The target was a type III secretion system chaperone from Succinimonas, possibly a single domain of it.

Target sequence: MLTLEKTNELLKAVGDQTLELDENNCCEIGLTDGDLIINVRFVPEDGRLLIAAVIGEIPDSSPMAALHLLGELMKANFMWDVTSGNTLSMADDTRIVLQSCYTDASEKPFSEFLLNYAESCEYLTAWYADLRNEVLQNFTEEEELNEDDVYVPDDDEEPEEYSLENAGADLKGQMLLA

Starting minibinder sequence: RNYKDAKFTTAKDKNGKPVLLIYQGQEQVVYVDKESGRVKSAPAASLSPEQIEEIKKESVEVYLLKEDENGNPELKPL

Structure prediction before any mutation:
Amino acid sequence: MLTLEKTNELLKAVGDQTLELDENNCCEIGLTDGDLIINVRFVPEDGRLLIAAVIGEIPDSSPMAALHLLGELMKANFMWDVTSGNTLSMADDTRIVLQSCYTDASEKPFSEFLLNYAESCEYLTAWYADLRNEVLQNFTEEEELNEDDVYVPDDDEEPEEYSLENAGADLKGQMLLA
Amino acid sequence: RNYKDAKFTTAKDKNGKPVLLIYQGQEQVVYVDKESGRVKSAPAASLSPEQIEEIKKESVEVYLLKEDENGNPELKPL
């Protein structure tokens, strides 16, 4: 079981003496080669680190596109091969999160774990961005062709091109409630 | 990207928040952008002396990221 002290040692070994858990046992790690923000929460009851990063967002402009994207995300989780052992999920909002866990039973050093996790985040972010754009184009065109449907979807909010720089900061609050 | 031989080091953004830098064997110019406050990097070999001077004018801090004598990444003021 990891302790608080051991966890801070792991963080400082990867970063420097200022990288440590806050008063809520959380830490944010920014990576310079992108807008990736890795959220870390130490769970003292289990002696483990919960790891999370936002890789995208489900659109709210087309319910059919959202349904399709959720289906593809579930398929990507199959046997953890595409996710390299990590898990895709949706936070308590529309954000798509890659989750992982690190413990003292892990065979890899924490630095190697973080690099592998960051690589997986980059891959899945690019994969999802391309998929999302393709699906939105297709289902937005299909919904325009079916205007005789009397039900009007609530699409008063058009999704902007998302930015990962700020998305990870909001995730910290949700990790604390879990 | 292949992170197999990568190593970490740390820089601080304008607000003092740590940002991990990934070193993969190529020297980097690392800088803290004055306007955005963010840590950014570019391969040193890709920058002309004029581009480096422009970066210095627009940045709070500028460093060269390279290996020390022991093969560990280090940031040296530029």

All structures and outcomes described here were computed, and no affinity was measured.

The first mutant carried L20->H. Binder L20, on strand 2, lay against target V14 and I29 and shared a backbone hydrogen bond with target G30. Predicted binding was reduced relative to the starting design, which remained the reference. The mutant could not be placed reliably, probably because a polar ring suited this hydrophobic site poorly.

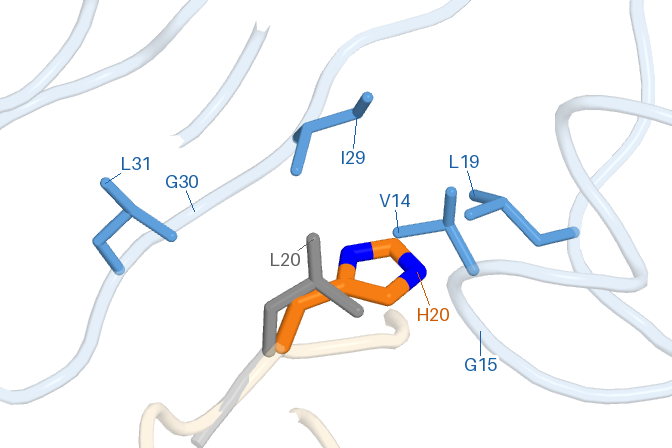
L20->H overlaid on the reference pose near target V14, I29 and G30, with the old side chain gray, the new one orange and target residues blue. These views use one predicted model apiece and draw its polar contacts as dashes; some don't hold up in repeat predictions, and the text doesn't count them.

The next mutant combined F8->Y and L21->K. Binder F8, on strand 1, contacted target V14, S111, L114 and L115, while binder L21 touched target T32. Together the changes reduced predicted binding and left the pose uncertain. Both added polarity to nonpolar side chains, and their effects could not be separated.

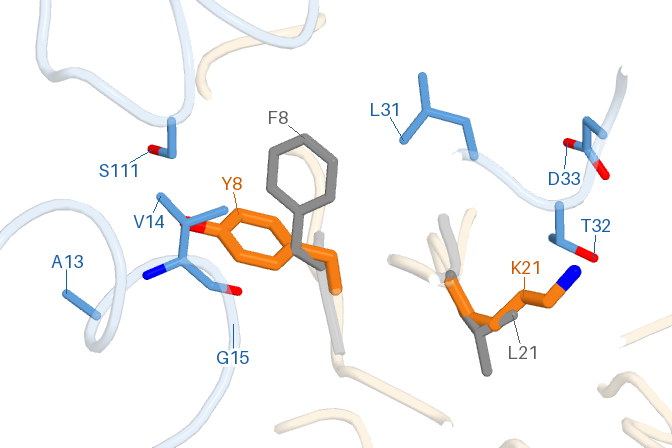
F8->Y and L21->K overlaid on the reference pose near target V14, T32 and S111.

Y3->F was paired with T10->N. Binder Y3 rested on target helix residues L115, A118, E119 and E122, hydrogen bonding to E122, and binder T10 met target D16. Predicted binding was reduced, and no dependable pose emerged. Removing the tyrosine hydroxyl may have mattered, but so may the change at position 10.

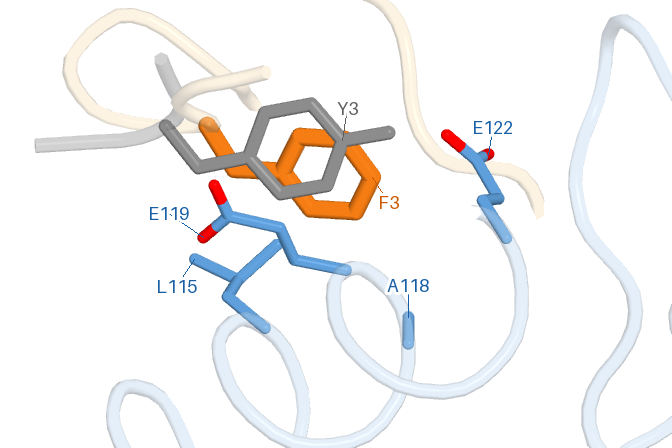
Y3->F beside target L115, A118, E119 and E122.

F8->L replaced the binder ring lying among target V14, S111, L114 and L115. Predicted binding was greatly improved, and this mutant became the reference. Leucine kept the same partners, but the pose shifted: binder T10 left target D16 to touch L19 and hydrogen bond to T18. Binder R1 lost its salt bridge to target E122, and binder Y3 its contact with target A118. A smaller, flexible hydrophobic side chain probably let the binder settle more favorably.

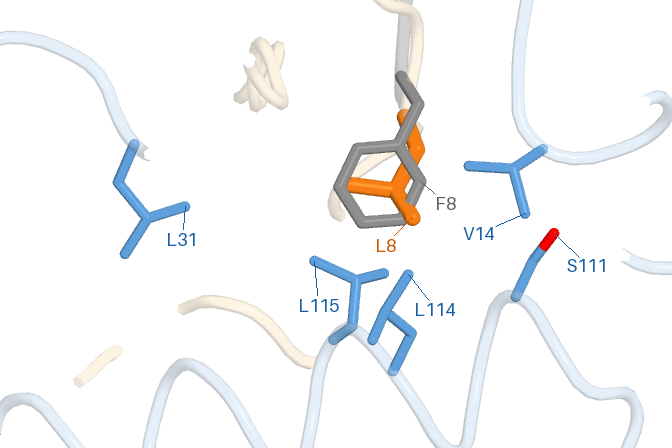
F8->L among target V14, S111, L114 and L115.

L20->Y and R38->H were then introduced together. Binder L20 now contacted target I29, L31 and L114 and still paired with G30, while binder R38, on strand 4, formed salt bridges with target D35 and E165. Predicted binding was sharply reduced, with no reliable placement. Crowding at position 20 and loss of charge at 38 were both possible causes.

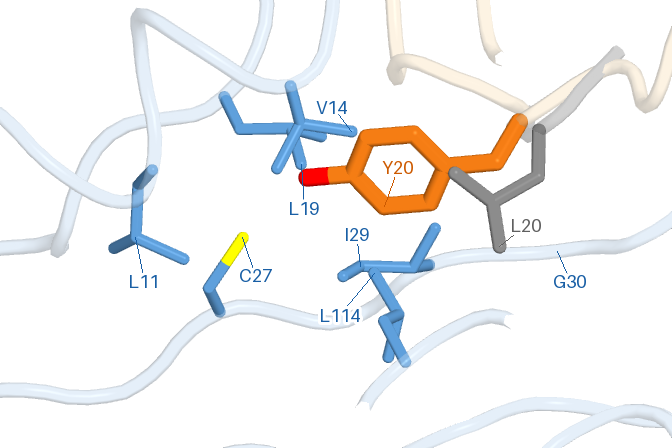
L20->Y overlaid on the reference pose near target V14, I29 and L114.

L8->Y altered the binder leucine facing target V14, S111, L114 and L115. A large reduction in predicted binding followed, and the pose was unresolved. Tyrosine probably brought too much bulk, along with a hydroxyl, into a mostly nonpolar site.

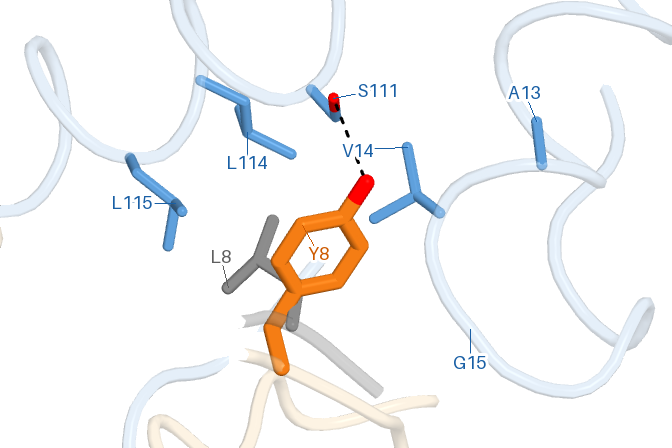
L8->Y near target V14, S111, L114 and L115.

V19->L lengthened a binder strand 2 residue that lay across target G30, L31 and T32. Predicted binding was reduced. The leucine touched only G30, and binder L8 lost target V14 and L114, although binder Y3 gained target A118 and binder T10 gained target V14. Compact, beta-branched valine may have fitted better against the target strand.

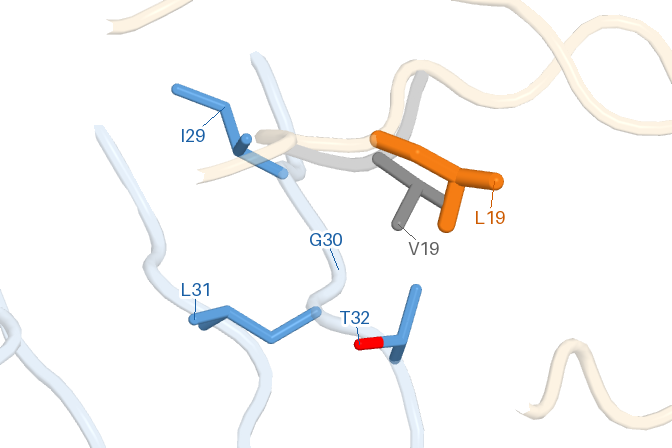
V19->L beside target G30, L31 and T32.

R38->H was next made alone, removing the binder arginine that paired with target D35 and E165. Predicted binding was essentially unchanged, and the reference was kept. Histidine only grazed target G34 and D35, while binder T10 and V39 lost packing against target T18 and T32, respectively. The salt bridges therefore seemed dispensable, which pointed to L20->Y as the main liability in the earlier pair.

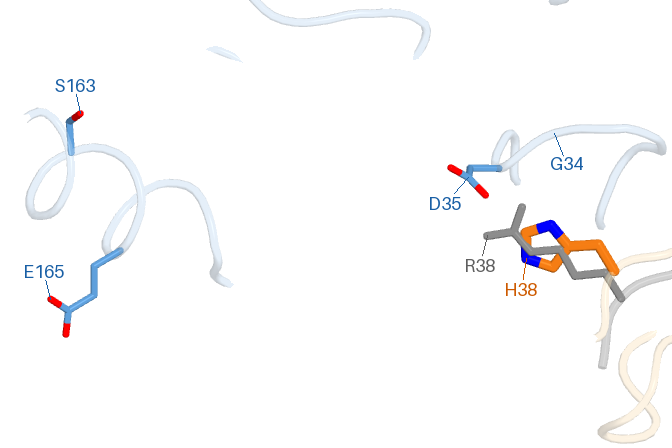
R38->H near target G34, D35 and E165.

Another mutant joined L8->F, at the binder's contact with target V14, S111, L114 and L115, to R38->E, at its salt bridges with target D35 and E165. Predicted binding was strongly reduced, and the model gave no trustworthy pose. Restoring phenylalanine undid the earlier favorable change and could have sufficed. Glutamate may also have been repelled by the acidic target residues, but it was not tested alone.

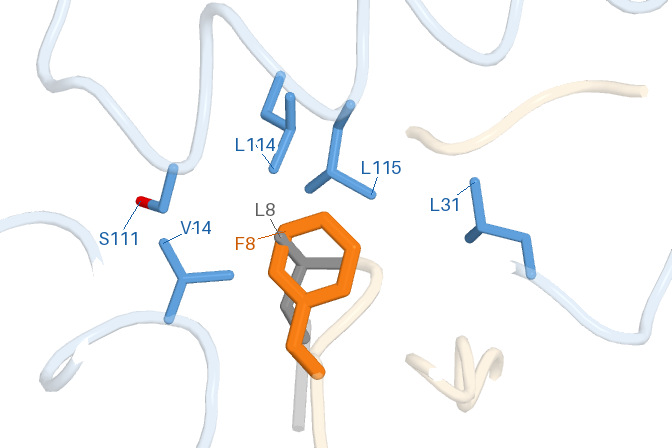
L8->F among target V14, L31, S111, L114 and L115.

A6->F was combined with K17->Q. Binder A6, in a loop, touched target L115, and binder K17 made only marginal contact with target E28. The pair reduced predicted binding. F6 reached target S111 and E112 as well as L115, and Q17 lay against E28 and hydrogen bonded to its backbone. Binder Y3 gained target N116 and exchanged its hydrogen bond to E122 for one to E119. These contacts did not explain the decline or single out either change.

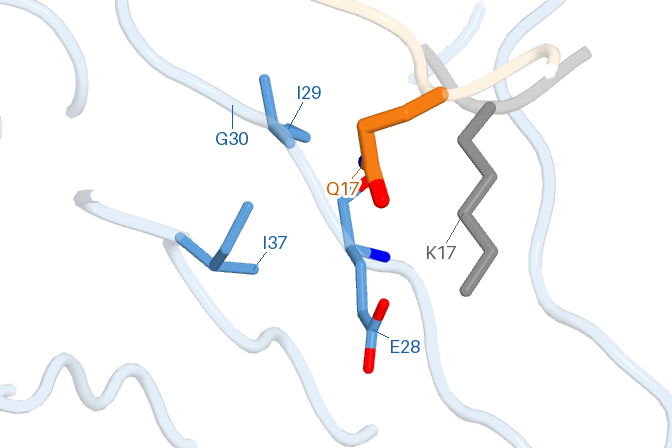
K17->Q beside target E28, I29 and G30.

With L8->H, the binder position contacting target V14, S111, L114 and L115 was varied again. Predicted binding was greatly reduced. Histidine hydrogen bonded to the V14 backbone but lost L114. Binder A6 left target L115, and binder T10 moved toward target V14 and D16, losing its packing on T18 and L19. The new hydrogen bond apparently could not replace leucine's hydrophobic fit, and every ring tried here had fared worse than leucine.

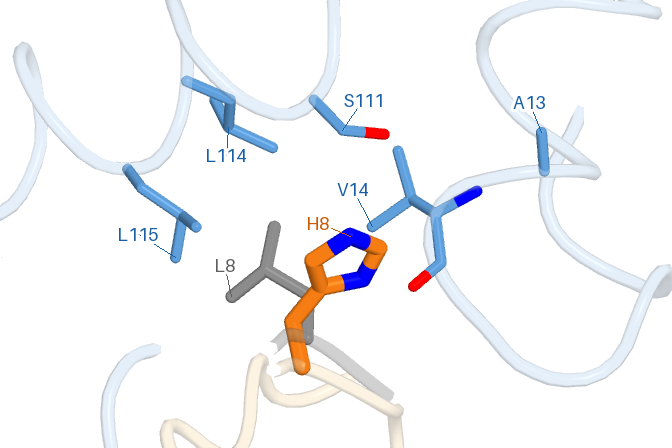
L8->H among target V14, S111, L114 and L115.

L21->I and R38->K affected a binder leucine that brushed target T32 and the arginine paired with target D35 and E165. Predicted binding was improved, and both changes entered the reference. I21 still only brushed T32, and K38 retained the salt bridge to D35 alone. Binder L20 gained backbone hydrogen bonds to target T32, and binder I22 took over its contact with target L31, while binder L8 lost target S111. Extended strand pairing was a plausible explanation, though neither change could be credited separately.

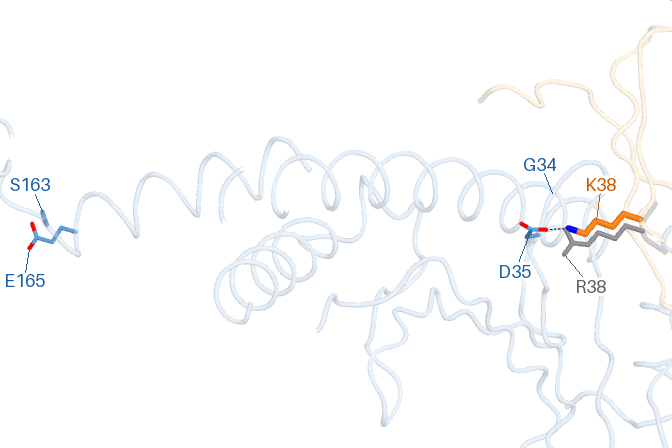
R38->K near target G34, D35 and E165.

K17->P replaced the binder strand 2 lysine that lightly touched target E28. Predicted binding was markedly reduced. Proline packed against E28, and binder L8 and L20 regained target S111 and L31, respectively. However, binder L20 lost its backbone bonds to target T32, and binder I22 lost target L31. Proline's constrained backbone may have disturbed the strand's alignment.

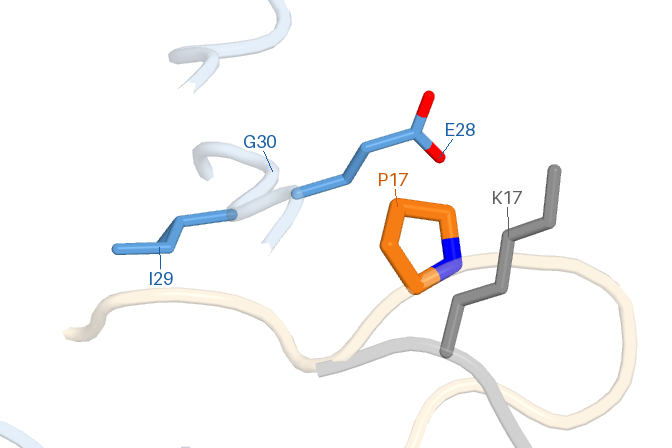
K17->P beside target E28, I29 and G30.

L20->Y was then made on its own. Binder L20 contacted target I29 and L114, with its backbone bonded to G30 and T32. The result was a large reduction in predicted binding, without a credible pose. Together with the histidine mutant, this suggested that the site accommodated an aliphatic side chain much better than a polar ring.

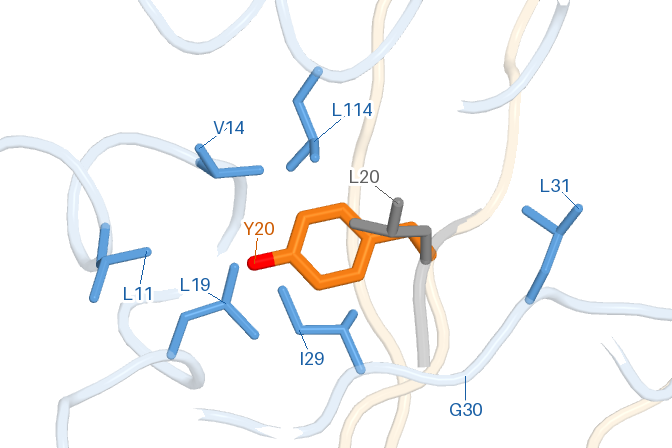
L20->Y overlaid on the reference pose near target I29, L31 and L114.

S41->Q changed a binder strand 4 serine that hydrogen bonded to target D33 through both side chain and backbone. Predicted binding was improved, making this mutant the reference. Glutamine kept the backbone bond to D33 and both packed against and hydrogen bonded to target T32. Binder V39 traded packing on T32 for a backbone bond to it, binder Y3 gained a backbone bond to target E119, and binder L20 regained target L31. Binder I22 lost target L115, and binder L20 kept its strand pairing but lost an additional bond to T32. The longer polar side chain probably helped secure this target loop.

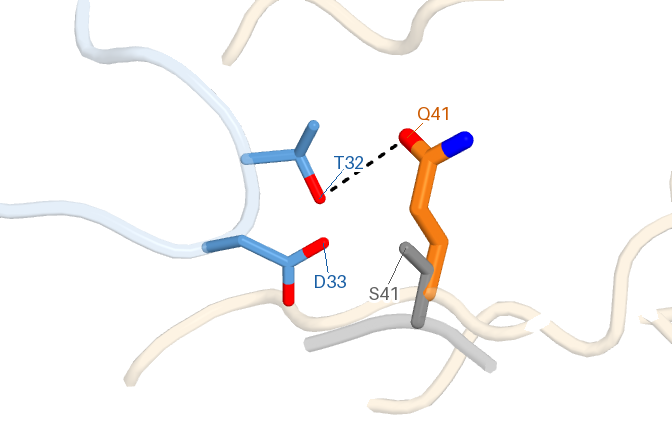
S41->Q beside target T32 and D33.

T9->V removed the hydroxyl from a binder strand 1 residue that only skimmed target G15 and D16. Predicted binding was greatly reduced. Valine made no persistent target contact. Binder Q41 lost its packing on target T32, binder V39 reverted from bonding with T32 to packing on it, and binder I22 regained target L115. The effect may have been indirect, as the local contacts did not account for its size.

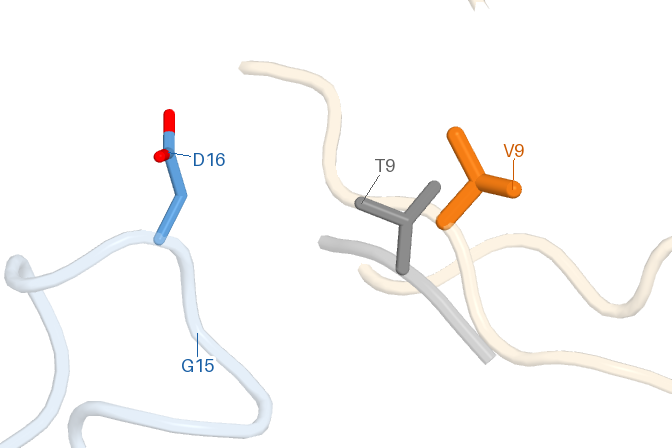
T9->V near target G15 and D16.

The best design carried F8->L, L21->I, R38->K and S41->Q. Its interface was modelled with confidence, and its predicted binding was greatly improved over the start.

Final sequence: RNYKDAKLTTAKDKNGKPVLIIYQGQEQVVYVDKESGKVKQAPAASLSPEQIEEIKKESVEVYLLKEDENGNPELKPL

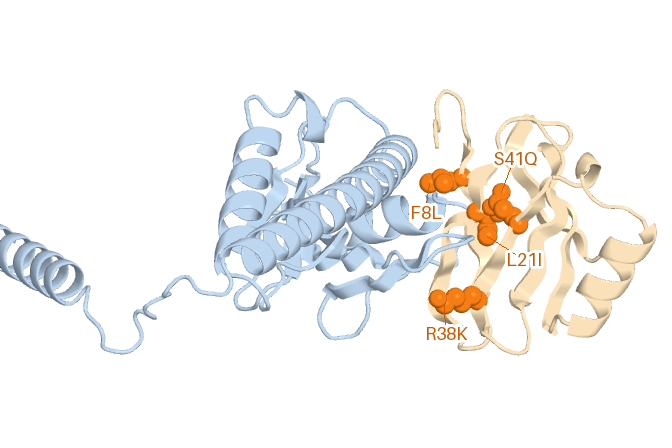
The final complex, with the target pale blue, the binder pale orange and the side chains differing from the start shown as orange spheres.

Overall, the predictions favored a binder whose strand 2 paired with the target backbone at G30 and T32, supported by aliphatic side chains: binder L8 against target V14 and L115, binder L20 against target I29, L31 and L114, and a compact valine at binder 19. Around this core, they favored glutamine at binder 41 to reach target T32, and threonine at binder 9. Binder Y3, on the target helix, and T10, by target D16, T18 and L19, supplied further hydrogen bonds, although neither was changed alone. Binder I21 and K38 were favored as a pair, but a positive charge facing target D35 appeared optional. The predictions argued against aromatic rings at binder 8, histidine or tyrosine at 20, leucine at 19, proline at 17 and valine at 9.